Interviewer: The target is a ThuA-like domain-containing protein, or possibly one domain of it, with the sequence: MTTVQKAFALIGDRYHNADYIRTALGKTLVRDHGLAIDFSDEVTQLNADTLEQYPMLIIFRDGMLWPDGYGPSAHYPGVDPQAEAVSDPAVPLLTPNSMPWITPAQGQAVRAYVEAGGAALFYHNSTYISPYNEDFRHVQGSVTEGHPAVRPYRVEMTNKKHPITRDVDDFVVTDEQHFMAYDKDPDHVLAESVNDDGHTFKELGSRCQAAWAYDYGKGRVTYLAPGHTVPALWNPEYEKMQHNAVRWLLRQV

The starting design is a 63-residue minibinder: MLDELTPENYKTMKKAVKFGFKDIDKLDLTEEERKFLVEIMKEYAKISGELKKIYKDPIKKLE

Where does it sit?

Designer: Mostly on target loops, especially L65 to P67 and L94 to T103, with helical residues such as T44, P104, A105 and Y132 nearby. All structures and outcomes here come from computation, and none has been confirmed by experiment. Each step is compared with the template, the best design so far.

Interviewer: We begin with V to G at position 17 and K to L at position 18, in the binder's first helix. V17 rests on the target's L65, W66 and P67, while K18 grazes P67. What happens?

Designer: The variant ranks far lower, with no reliable pose. Glycine removes a hydrophobic side chain and tends to destabilize helices, a plausible cause, though the two substitutions cannot be separated.

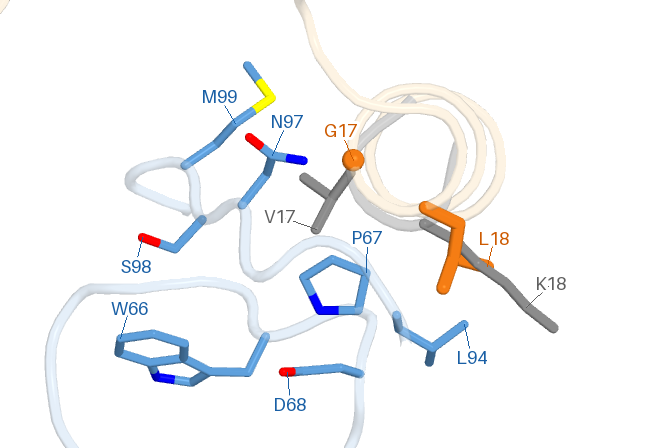
V to G at position 17 and K to L at position 18 near the target's W66 and P67, with old side chains gray, new ones orange and target residues blue. Only one of the repeated predictions is pictured each time, with dashes for its possible hydrogen bonds; a bond that most other predictions lack is treated as absent in the text.

Interviewer: What about Y to I at position 44, in the second helix? The tyrosine lies against the target's M99, P100 and Y132 and hydrogen-bonds to the backbone of P100 and I102.

Designer: It is predicted to bind worse. Isoleucine still meets M99 and P100 but loses Y132 and the hydrogen bonds, and the binder's L51 comes away from P100. A purely hydrocarbon side chain probably leaves that target backbone unsatisfied.

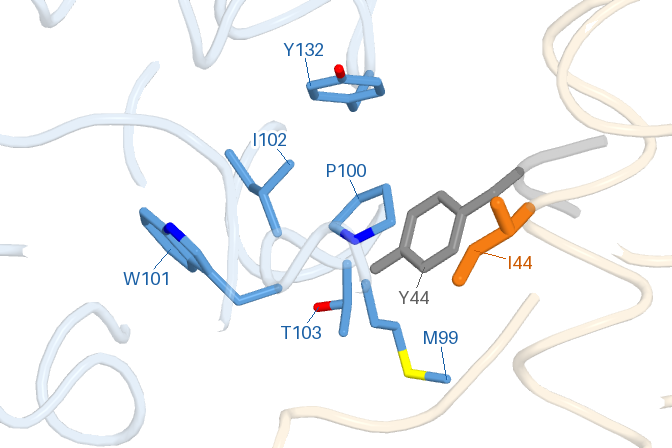
Y to I at position 44, beside the target's P100, I102 and Y132.

Interviewer: And M to V at position 13? This first-helix methionine touches the target's L65, M99 and W101.

Designer: The modelled interface deteriorates sharply. Valine keeps L65 and M99 but misses W101, while the binder's V17 loses L65 and its F21 loses M99. Methionine's length and flexibility seem to hold this hydrophobic cluster together.

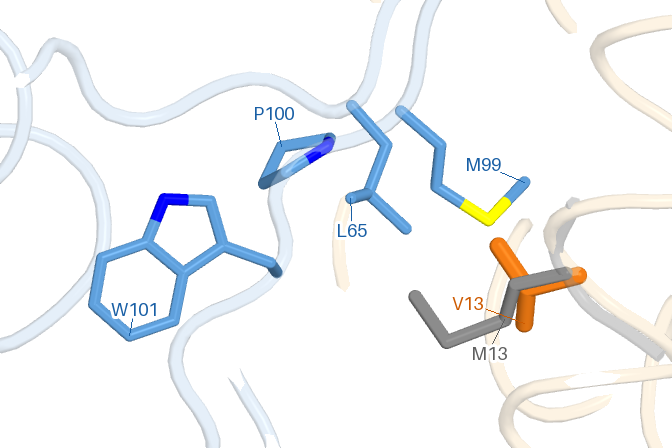
M to V at position 13, with the target's L65, M99 and W101.

Interviewer: In the third helix, I54 contacts the target's L94 and P96. How does I to V at position 54 fare?

Designer: It ranks about the same, so the template stays. Valine retains P96 and gives up L94, suggesting that the L94 contact contributes little.

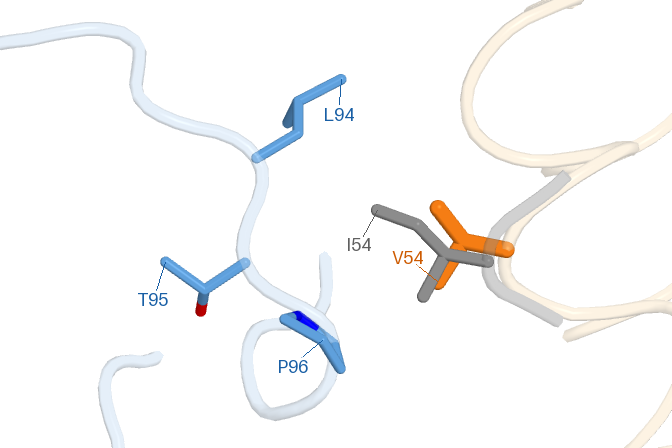
I to V at position 54, next to the target's L94 and P96.

Interviewer: Take E to V at position 4 with L to E at position 5, in the binder's opening loop. E4 touches the target's N47 and A105, and L5 its T44, T103 and Q106.

Designer: Predicted affinity is much lower. The contacts shift, V4 to T103 and E5 to A105, and a new salt bridge from the binder's K18 to the target's D68 does not compensate. Putting a charge where leucine nestled may be costly, but either substitution could be responsible.

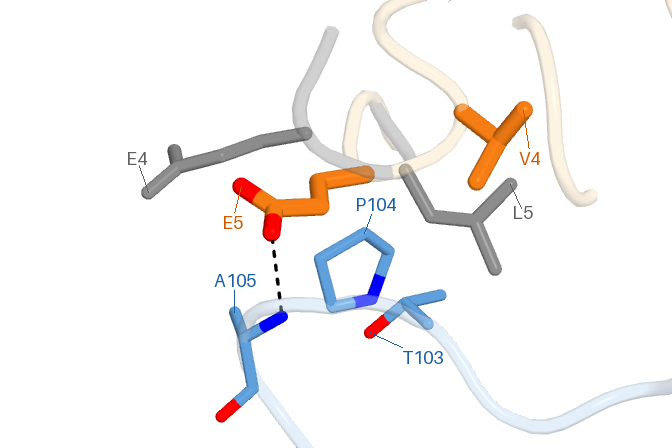
E to V at position 4 and L to E at position 5 near the target's T103 and A105, with the old binder laid onto the new pose.

Interviewer: Next come M to A at position 41 and I to Y at position 47, both in the second helix. M41 leans on the target's M99, and I47 on its Y132.

Designer: The pair scores level with the template and is not kept. A41 only brushes M99, Y47 reaches E134 as well as Y132, and the binder's Y55 picks up M99. Losses and gains may cancel, or both positions may be tolerant.

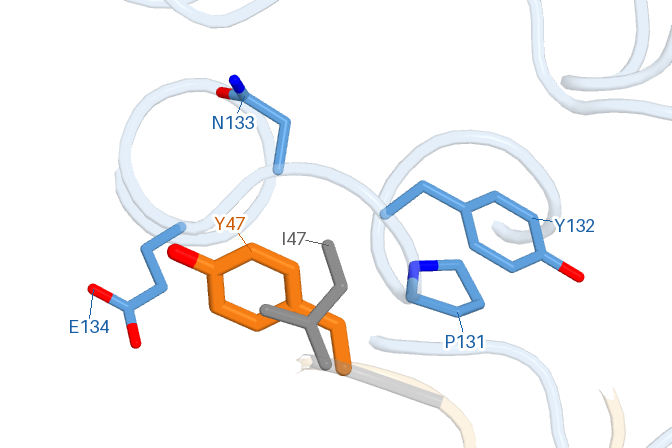
I to Y at position 47, by the target's Y132 and E134.

Interviewer: What of Y to V at position 44, replacing the tyrosine that meets the target's M99, P100 and Y132 and bonds to its backbone?

Designer: That scores far below the template. Valine touches only P100, and the binder's L51 again loses P100. Like isoleucine, its side chain cannot hydrogen-bond, and being shorter it also misses M99, which may explain the larger drop.

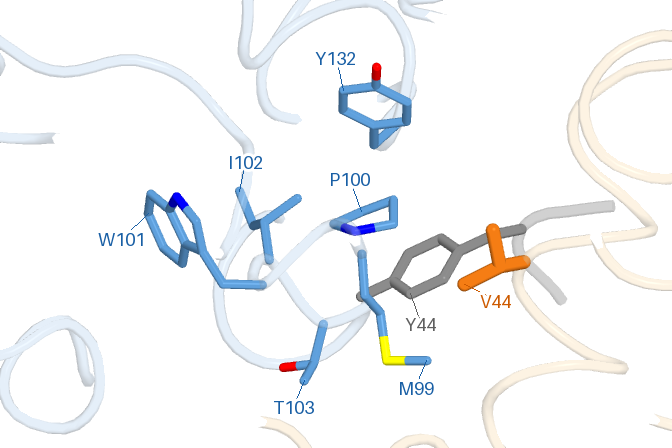
Y to V at position 44, with the target's M99, P100 and I102.

Interviewer: And Y to K at position 44, replacing that same ring and its hydrogen bonds to the target's P100 and I102?

Designer: This is predicted to bind better and becomes the template. Lysine keeps both backbone partners and lies along M99 and P100, though it loses Y132. The binder's Y55 gains M99 as its F21 lets go. The likely requirement is a long side chain ending in a hydrogen-bond donor, and lysine's positive tip suits backbone carbonyls.

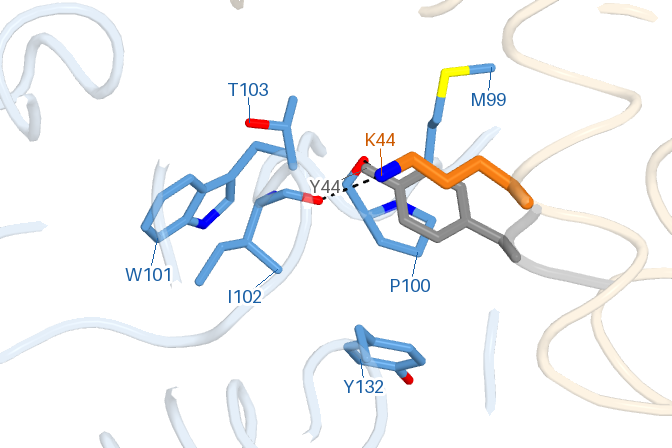
Y to K at position 44, facing the target's P100 and I102.

Interviewer: With K44 in place, consider L to I at position 2 and E to Q at position 43. In this template the binder's L2 has no consistent contact, and its E43, in the second helix, skims the target's P104.

Designer: The modelled interface improves, and both are carried forward. I2 and Q43 only graze P104, but the binder's D3 gains a hydrogen bond between its backbone and that of the target's A105. The opening loop may settle better, though neither substitution can be credited alone.

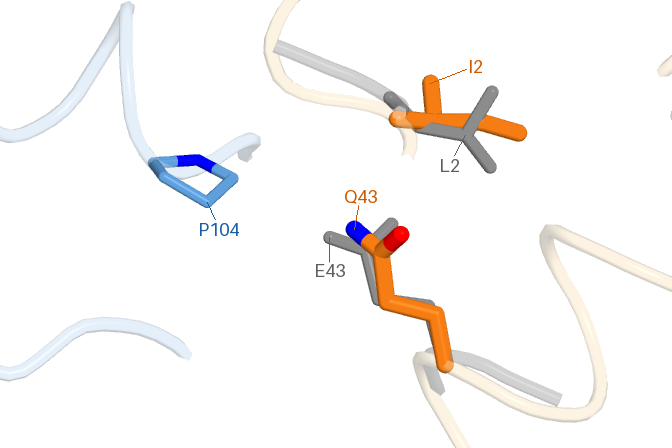
L to I at position 2 and E to Q at position 43, around the target's P104.

Interviewer: What about I to R at position 54, where isoleucine now touches just the target's P96?

Designer: Predicted affinity is higher, so R54 joins the template. Arginine lies against T95 and P96 and hydrogen-bonds to the backbone of T95 and S98, and to the S98 side chain. Where isoleucine and valine were interchangeable, a long donor apparently makes use of the loop's polar groups.

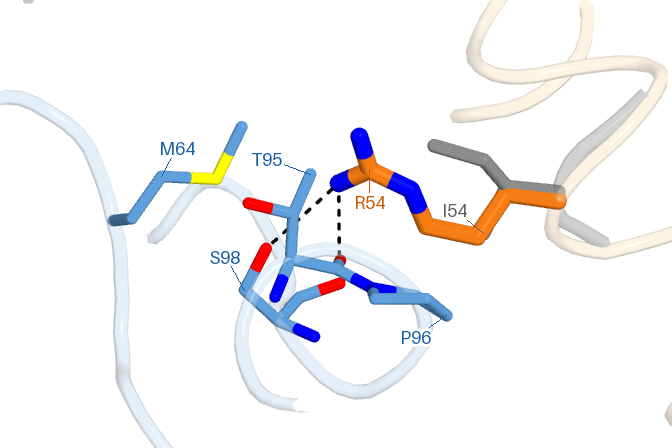
I to R at position 54, alongside the target's T95, P96 and S98.

Interviewer: And M to V at position 1? That terminal methionine rests on the target's P104.

Designer: The ranking is essentially unchanged, and M1 stays. Valine makes no lasting contact, while the target's M99 trades the binder's M41 for F21 and K44. The terminal contact looks dispensable.

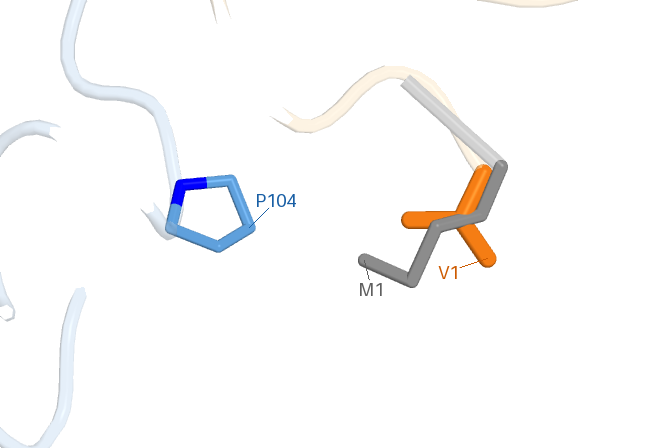
M to V at position 1, near the target's P104.

Interviewer: How about Q to L at position 43, where the binder's glutamine makes only glancing contact with the target's P104?

Designer: It is predicted to bind much worse, and no dependable pose emerges. So faint a contact does not explain that. Both glutamate and glutamine allow a pose, so this position may need to be polar.

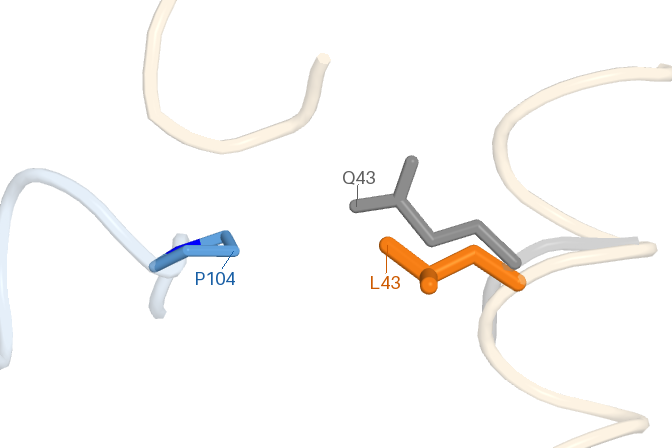
Q to L at position 43 near the target's P104, with the variant laid onto the earlier design's pose.

Interviewer: Then V to Y at position 17, changing the valine seated on the target's L65, W66 and P67?

Designer: It ranks far lower, and its placement is too uncertain to read contacts. Tyrosine is probably too bulky. Together with the glycine variant, which also changed K18, this suggests a space suited to a small hydrophobic side chain.

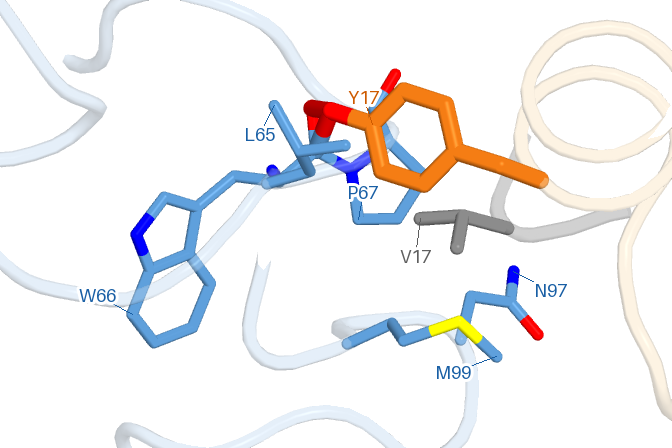
V to Y at position 17, with the target's L65, W66 and P67.

Interviewer: What about L to M at position 5, where leucine currently touches the target's T103?

Designer: Predicted affinity is about the same, and L5 remains. Methionine keeps T103 and adds the target's T44, so another hydrophobic residue of similar size seems acceptable.

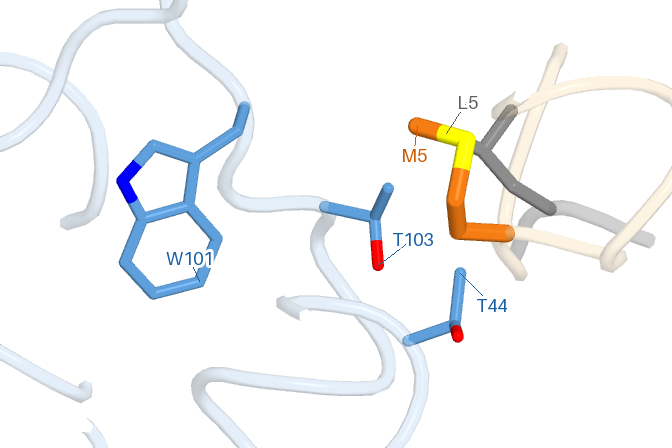
L to M at position 5, beside the target's T44 and T103.

Interviewer: Now Y to H at position 10 with K to E at position 44. The binder's Y10, in the first helix, covers the target's E42, V43, T44 and L65, and its K44 touches P100 and bonds to the backbone of P100 and I102.

Designer: The pair scores below the template. H10 keeps only T44 and L65, and E44 touches P100 without the hydrogen bonds. The target's M99 swaps the binder's I40 and M41 for V17 and F21, and Y55 loses its bond to the target's S98 backbone. Glutamate should be a poor partner for carbonyls, but the smaller ring at position 10 may share the blame.

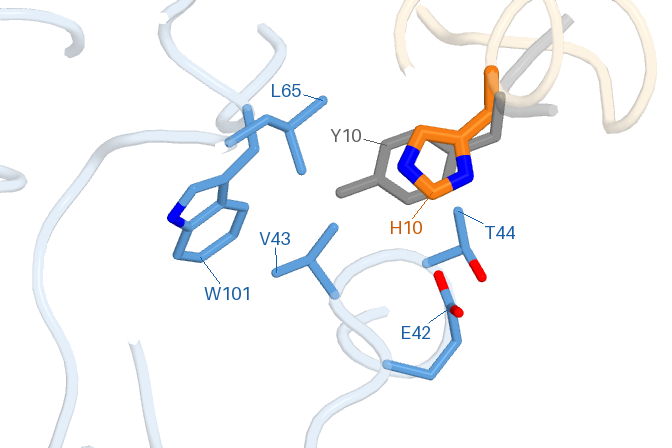
Y to H at position 10, with the target's E42, V43, T44 and L65.

Interviewer: Which design comes out best overall?

Designer: The template carrying I2, Q43, K44 and R54, which ranks far above the start and has a confidently predicted interface: MIDELTPENYKTMKKAVKFGFKDIDKLDLTEEERKFLVEIMKQKAKISGELKKRYKDPIKKLE

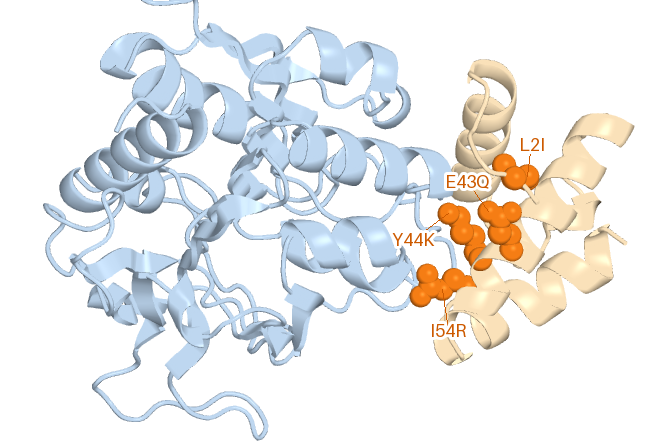
The whole final complex, with the target pale blue, the binder pale orange and side chains that differ from the start as orange spheres.

Interviewer: So what does this target want from a binder?

Designer: The predictions favor long hydrogen-bond donors reaching its loop backbone: lysine at binder position 44 for P100 and I102, and arginine at 54 for T95 and S98. They also favor hydrophobic residues of matching size around the target's L65 and M99, with methionine at binder position 13 and valine at 17. The binder's D3, Y10, F21, L51 and Y55 support the modelled interface, though none is varied alone. Binder positions 1 and 5 tolerate the hydrophobic swaps tried.

The predictions argue against branched hydrocarbons at 44, valine at 13, a bulky ring at 17 and leucine at 43. Glycine at 17, glutamate at 5 or 44 and histidine at 10 also look unfavorable, but that evidence comes only from paired substitutions.